The target is Gp64 from Burkholderia, or possibly one domain of it: MSAITDRFEAVDKSGNKYNVVVRQDVIDTSTFAEQSSELGLKEFRLSNGEPLNRVSENVFRLVRSGIEITKV

The starting nanobody, numbered sequentially along its chain: EVQLLESGGGEVQPGGSLRLSCAASGFTFSKNFMHWYRQAPGKQREWVSTILTDGDTEYASSVKGRFTISRDNAKNTLYLQMSSLRAEDTAVYYCAKIENSYGDKPNKIYWGQGTLVTVKP

This is the structural model for those sequences.
């Protein structure tokens, strides 16, 4: 399971509010010479677990409904 | 110069308790989510717990109900109270700060040096 790295509010065009949670895994990037770990790609979900696709820097789309929401 | 310094590790018997601390400097502690990770021998580093800026907490399923993360913003210190310890909790525990970055810059994670917790038979 991955850590929450960010949390923010977003709204759709009708004014409905959504809580968005960002999670990222830690990825092993070790070489023979050095152990290293970095953050993986961001995964965006609503707080209820529903997945989002990122459309642009501040705009997301609910996967199931297609509703677009914008970070406030 | 972000600095994170863990302490409080040691040897403990199964069922025992330990309290880990992480002294933080070089950033505004109260405005950052703070994390604990651990790495057992031969395994990848795994997430343990997170505390958000409003005090909300999250736990990996393997530690939920046994570990408690907390923070003292006045002392710039992160804590992990561990209880009901088991052999599988043996690991080096790391304090972490994650810098959120958008656009073409990768996110950066800052680690402490780690503190070893050994749960003995």
């Amino acid at each position: 399971m991955s850590a929450i790295t960010d949390r923010f509010e977003a709204v759709d065009k009708s004014g409905n509010k959504y809580n968005v949670v960002v999670r990222q895994d830690v990825i092993d990037t070790s070489t023979f010479a050095e152990q290293s770990s970095e953050l993986g790609l961001k995964e965006f979900r609503l707080s209820n677990g529903e997945p989002l696709n990122r459309v642009s820097e501040n705009v997301f789309r609910l996967v199931r409904s297609g509703i677009e929401i914008t970070k406030v | 110069e972000v600095q994170l310094l863990e302490s409080g590790g040691g040897e403990v018997q199964p069922g025992g308790s330990l309290r880990l601390s992480c002294a933080a400097s070089g950033f505004t502690f109260s405005k950052n989510f703070m994390h604990w990770y651990r790495q057992a021998p031969g395994k990848q580093r795994e997430w343990v717990s997170t505390i958000l800026t409003d005090g909300d907490t999250e736990y990996a399923s393997s530690v939920k109900g046994r570990f408690t993360i907390s923070r003292d913003n006045a002392k710039n210190t992160l804590y992990l109270q561990m209880s009901s310890l088991r052999a599988e909790d043996t690991a080096v525990y790391y304090c972490a700060k994650i810098e959120n970055s958008y656009g073409d810059k990768p996110n950066k994670i800052y680690w402490g040096q780690g503190t070893l917790v050994t749960v003995k038979p």

Nothing here is measured: all structures and outcomes are computed predictions.

## Round 1: E58W

Would you expect E58W to help the nanobody engage its target? No, it should hinder engagement severely. In the starting design, CDR2 residue E58 rests against target I4 and forms a salt bridge with target R23. With tryptophan there, the binder cannot be placed reliably. Losing the charge pair, adding a bulky ring, or both could be responsible. The starting sequence remains the working design.

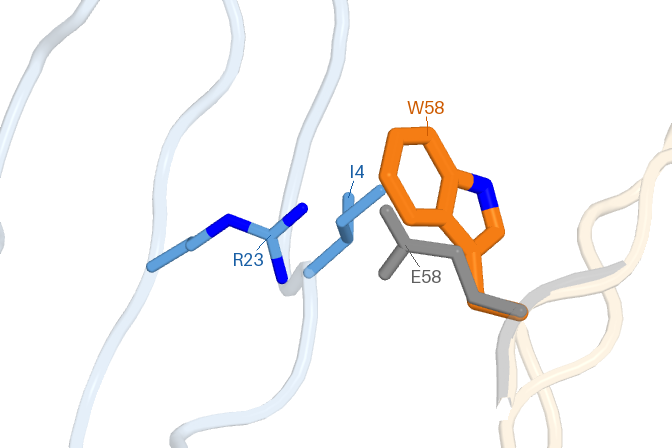
E58W is laid onto the earlier pose near target I4 and R23, with the old side chain gray, the new one orange and target residues blue. Dashes in these pictures mark polar contacts in a single prediction; the text goes by what most predictions agree on, which may be fewer bonds.

## Round 2: L52N

How does L52N compare with the working design? It is predicted to fall far short, and is dropped. The CDR2 leucine lies against target R7, while the asparagine variant has no dependable binding position. Leucine can cover the hydrocarbon stretch of an arginine side chain, a job that a small polar amide probably does poorly.

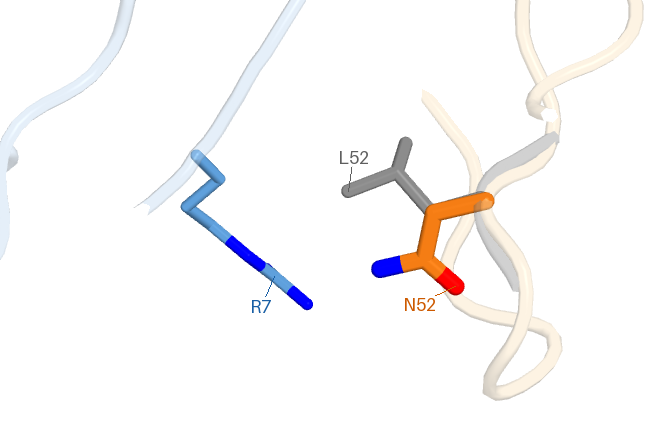
L52N is overlaid on the earlier pose beside target R7.

## Round 3: N100K

What would you expect from N100K? Stronger binding is predicted. In CDR3, N100 already touches target D6; lysine keeps that contact and adds a salt bridge. Next door, binder S101 gains a hydrogen bond to target K42. Placing a positive charge beside an acidic residue plausibly accounts for the improvement, and N100K joins the working design.

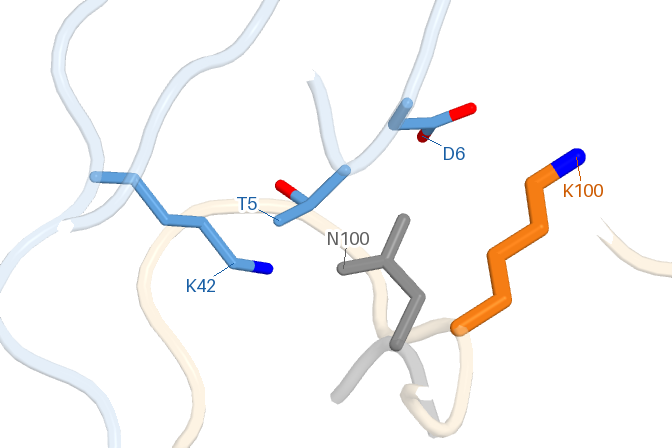
N100K is shown with target T5, D6 and K42.

## Round 4: D56E/K100D

Is binding gained or reduced with D56E/K100D? It is greatly reduced in the prediction, so neither mutation is kept. Beforehand, binder D56 in CDR2 pairs with target R7, and binder K100 with target D6. Afterward, no trustworthy complex emerges. The new aspartate may repel target D6, and the longer glutamate may fit target R7 less well, but this round cannot separate the two.

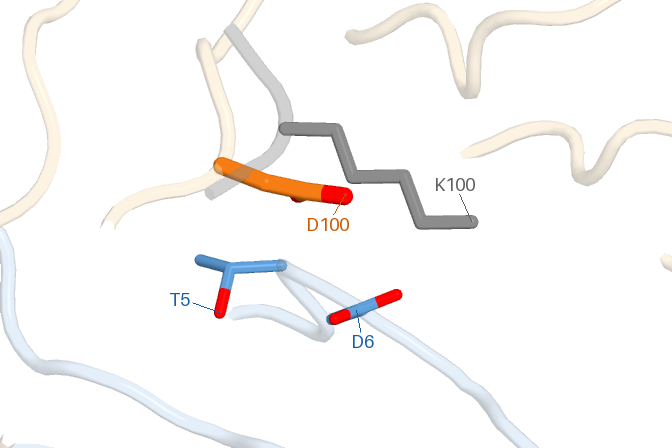
K100D is shown near target T5 and D6.

## Round 5: G103W

If G103W were the only change to the working design, would binding stay the same? No, it is predicted to increase. This CDR3 glycine makes a backbone hydrogen bond to target K42, whereas tryptophan lies across target R54, S56 and E57. The added surface may outweigh two other losses: the backbone hydrogen bond from binder S101 to target K42, and the salt bridge from binder D104 to target R54. G103W is carried forward alongside N100K.

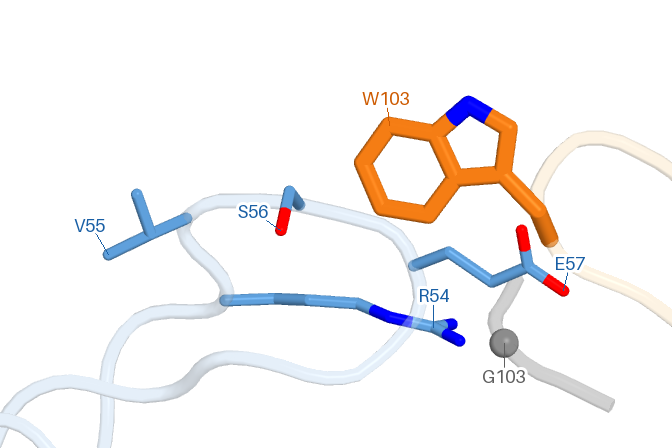
G103W is shown with target R54, V55, S56 and E57.

## Round 6: F33M/Y102K

Up, down or flat: where does F33M/Y102K take predicted binding? Down, and the pair is set aside. In CDR1, F33 spans target I4, T5, D6 and R7, while methionine no longer reaches R7. CDR3 position 102 only grazes target K42 with either side chain. Losing the phenylalanine ring is a plausible cause, though bringing two lysines together could also contribute.

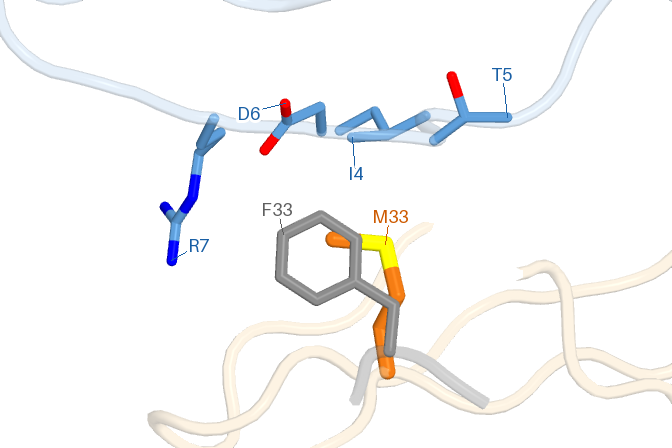
F33M is shown against target I4, T5, D6 and R7.

## Round 7: L52D/I109Y

Should L52D/I109Y help the binder engage? No, it is expected to hinder engagement badly, and is discarded. Binder L52 sits against target I4 and R7, and CDR3 residue I109 against target L39; the variant's placement is too uncertain to read. Aspartate might seem a natural partner for arginine, but it removes a nonpolar contact, while tyrosine may crowd target L39. Either could explain the result.

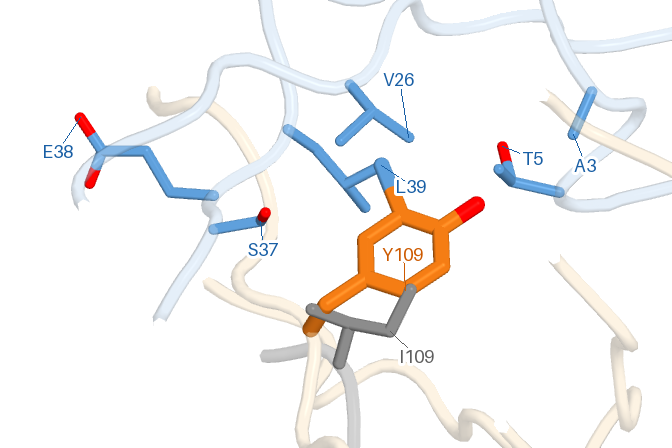
I109Y is shown among target A3, T5, V26, S37, E38 and L39.

## Round 8: I98L/W103G

How does I98L/W103G measure up to the working design? It is predicted to underperform, and is not adopted. CDR3 position 98 touches target T5 and L39 as either isoleucine or leucine. Returning binder position 103 to glycine trades contact with target R54, S56 and E57 for the backbone hydrogen bond to target K42. That undoes an earlier gain, although the leucine may carry its own cost.

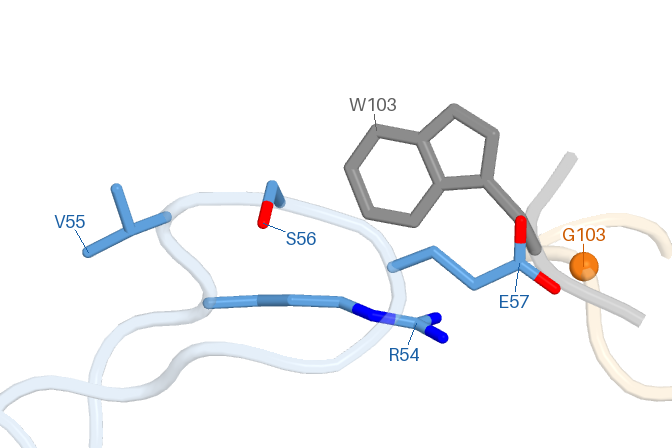
W103G is shown beside target R54, V55, S56 and E57.

## Round 9: K100D

What would happen with K100D alone? Expect much weaker binding. In the current working design, K100 only brushes target D6, and aspartate makes no lasting target contact. So light a contact hardly explains so large a drop, but charges act at a distance, and repulsion from target D6 is a reasonable inference. The lysine stays.

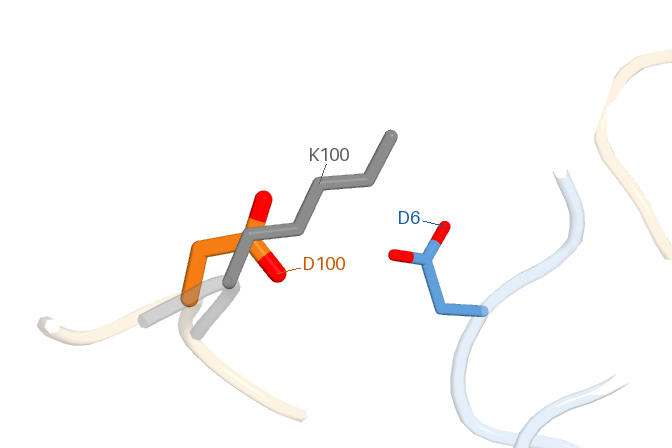
K100D is shown next to target D6.

## Round 10: I98L

Does I98L by itself gain or lose binding? It loses binding in the prediction, and is not kept. Both side chains meet target T5 and L39, so the contacts do not explain the difference. Isoleucine and leucine are equal in size but branch at different carbons, which may matter for the local fit.

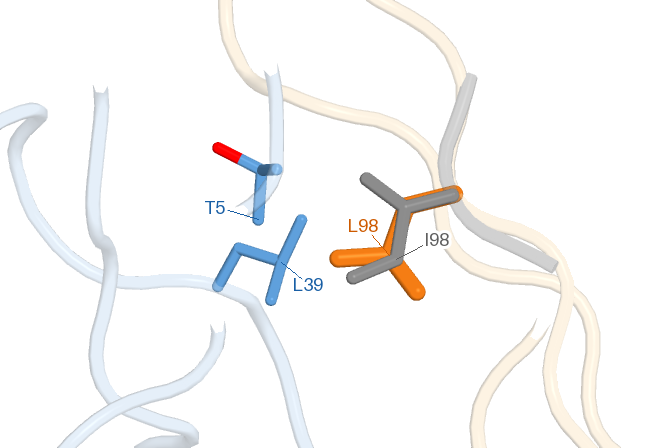
I98L is shown with target T5 and L39.

## Round 11: N107T

With N107T as the only difference, would binding hold steady? No, it is expected to decrease. CDR3 residue N107 hydrogen-bonds to target Q24. Threonine also makes such a bond, and adds close contact with target Q24 and L39. The contacts give no reason for the decline, a reminder that touching more of the target need not improve a design. N107 is retained.

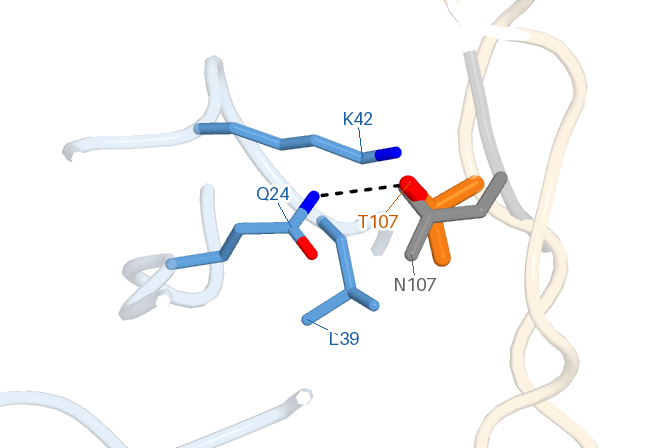
N107T is shown near target Q24, L39 and K42.

## Round 12: D54G/I98L

Is predicted binding up, down or flat with D54G/I98L? Sharply down, so the working design stands. Binder D54 in CDR2 forms a salt bridge with target R7, and binder I98 meets target T5 and L39; the variant finds no convincing position on the target. Because I98L alone costs less, the extra damage probably comes from D54G, which removes a charge and may loosen the loop.

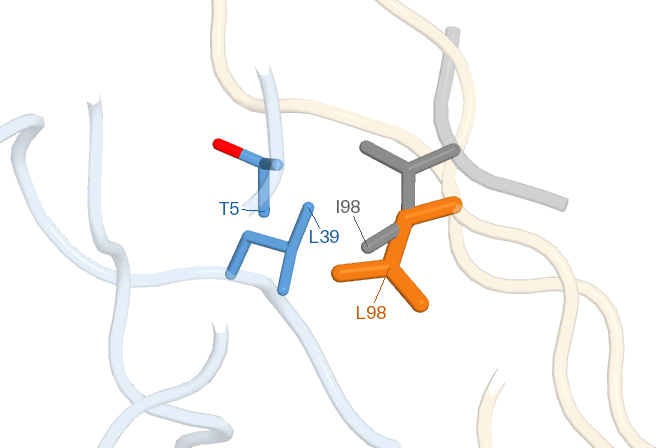
The I98L mutation of this pair is shown with target T5 and L39.

## Round 13: L52F/N107G

Would L52F/N107G improve engagement? No, it should impair it greatly, and both mutations are left behind. Phenylalanine still meets target I4 and R7, but glycine loses the hydrogen bond to target Q24 and only skims target S37, E38 and L39. The whole binder shifts, with its framework Y37 leaving target V26 for M1 and S2. Added bulk at one site or a lost anchor at the other could drive the move.

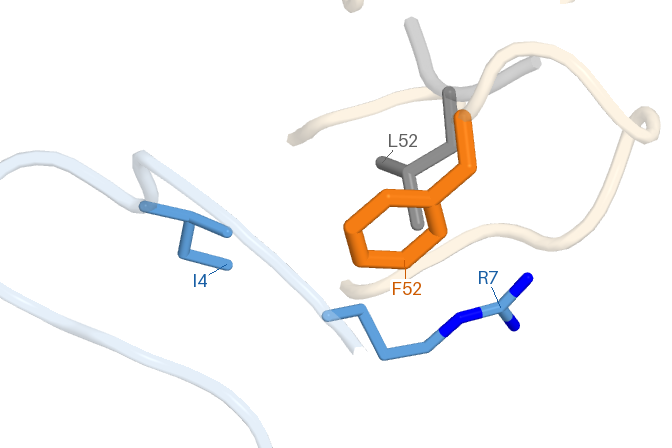
L52F is shown against target I4 and R7.

## Round 14: H35L

How does H35L fare against the working design? It is predicted to do worse, so histidine stays. Either residue at this CDR1 position makes only faint contact with target A3 and I4. Nearby, however, binder F33 loses contact with target I4 while binder E58 gains it. The histidine may matter indirectly, by helping to position its neighbors.

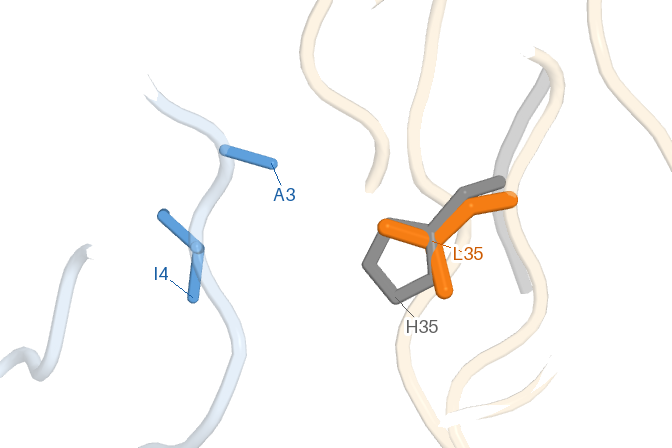
H35L is shown near target A3 and I4.

## Round 15: W103S

What should we expect from W103S? Predicted binding is roughly unchanged. Serine gives up the ring's contacts with target R54, S56 and E57, but its backbone hydrogen-bonds to target K42 and R54. Binder Y102 also picks up target F8, N58 and K71. These new contacts seem to compensate, suggesting that a large ring is not essential here. The working design keeps W103.

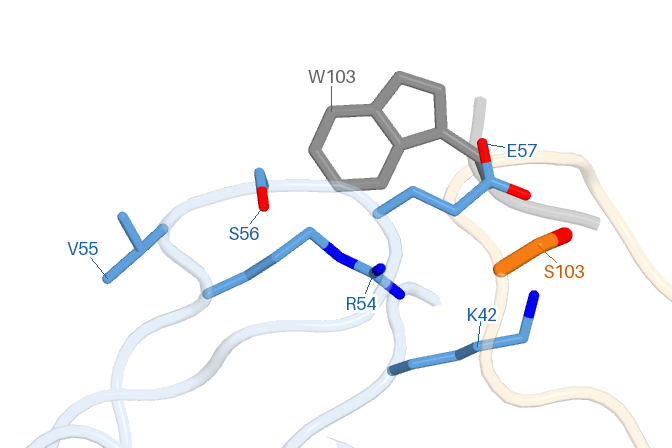
W103S is shown with target K42, R54, V55, S56 and E57.

## Round 16: K100N

Is binding gained or reduced by K100N? Reduced, according to the prediction. The restored asparagine swaps lysine's glancing contact with target D6 for a hydrogen bond to the backbone of target T5. Positive lysine thus does best at this position, neutral asparagine worse and negative aspartate far worse, an order consistent with the influence of target D6's charge. K100 remains.

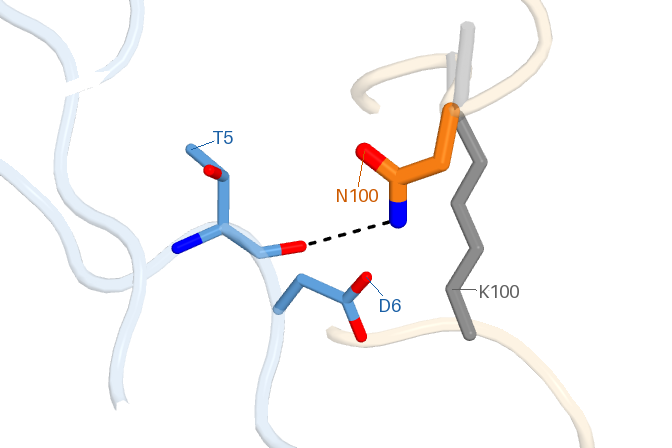
K100N is shown beside target T5 and D6.

## Round 17: F33S

Would binding stay the same if only F33S were introduced? No, it is predicted to fall steeply. Phenylalanine covers target I4 through R7, whereas serine scarcely reaches target T5. The binder slides, and its framework W47 leaves target M1 and S2 for I4. The broad ring probably helps seat the nanobody on this strand, and F33 is kept.

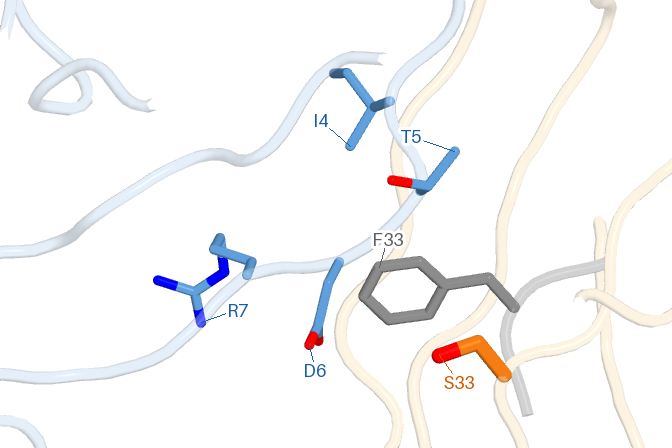
F33S is shown along target I4, T5, D6 and R7.

## Round 18: Y59N/I98N

Up, down or flat for Y59N/I98N? Predicted binding goes up, and both mutations enter the working design. Binder N98 gives up target L39 but stays against target T5 and hydrogen-bonds to its backbone, while binder I109 gains target E38. CDR2 position 59 has only marginal contact with target M1 before and after. Satisfying a strand's backbone with an amide is an appealing explanation, but neither mutation is tested alone.

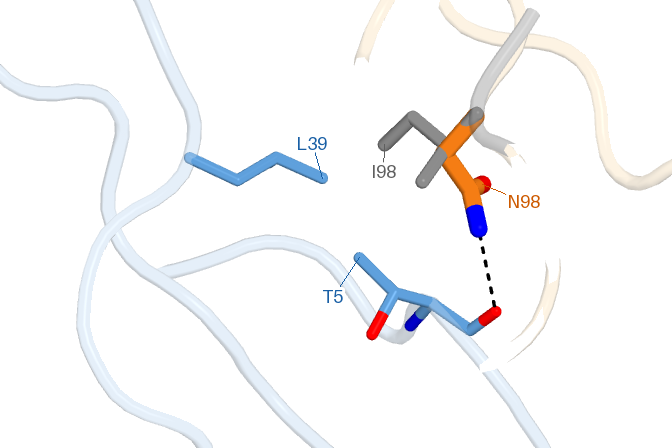
I98N is shown with target T5 and L39.

## Round 19: S101Y

Would you expect S101Y to aid engagement? No, predicted engagement seems unaffected. CDR3 residue S101 touches target K42. Tyrosine also reaches target D6, F8, F44 and F60, and its backbone hydrogen-bonds to D6, while binder W103 loses target S56. The contacts do not show why this wider footprint brings no benefit. S101 stays.

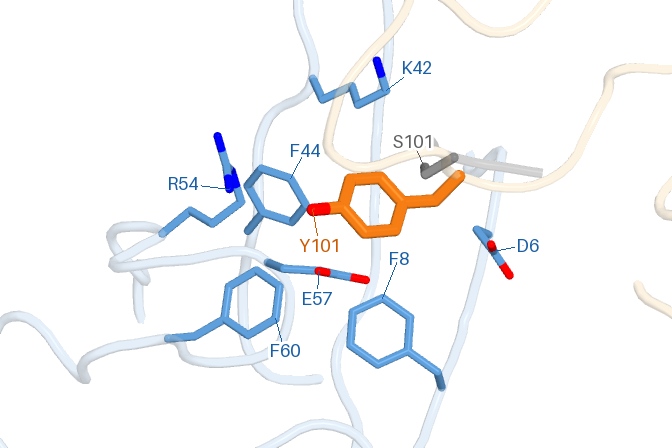
S101Y is shown among target D6, F8, K42, F44, R54, E57 and F60.

## What does this target want from a binder?

The best design carries Y59N/I98N/N100K/G103W and is predicted to bind far better than the start, with a confidently modelled interface.

Its sequence is: EVQLLESGGGEVQPGGSLRLSCAASGFTFSKNFMHWYRQAPGKQREWVSTILTDGDTENASSVKGRFTISRDNAKNTLYLQMSSLRAEDTAVYYCAKNEKSYWDKPNKIYWGQGTLVTVKP

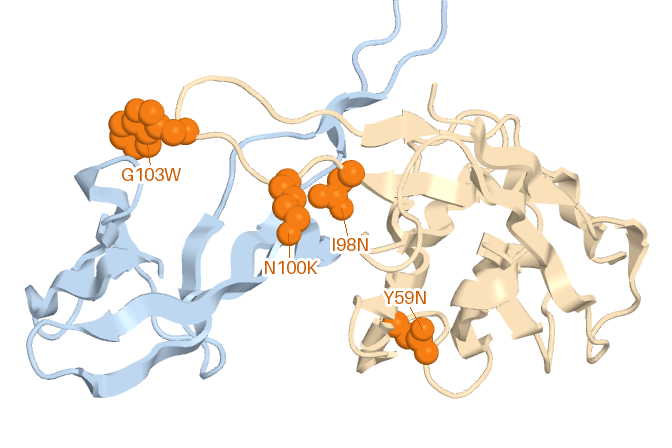
The final complex shows the target in pale blue and the binder in pale orange, with side chains that differ from the start as orange spheres.

The predictions favor a binder that covers the target's N-terminal strand, with aromatic F33 and nonpolar L52 against it. They also favor matched charges: binder D54 and D56 for target R7, binder E58 for target R23, and binder K100 near target D6, even without a persistent salt bridge.

In CDR3, they favor N107 for its fit at target Q24, tryptophan or serine over glycine at 103, and N98 at the target backbone, at least together with N59. Binder I109 and framework residues Y37, Q39, W47 and W111 complete the interface, though none is mutated on its own.

The changes to avoid, on these predictions, are shrinking binder F33, making L52 polar, removing the CDR2 acids and putting a negative charge at 100. Even modest swaps such as I98L, N107T and H35L are disfavored, and extra contacts alone do not guarantee a predicted gain.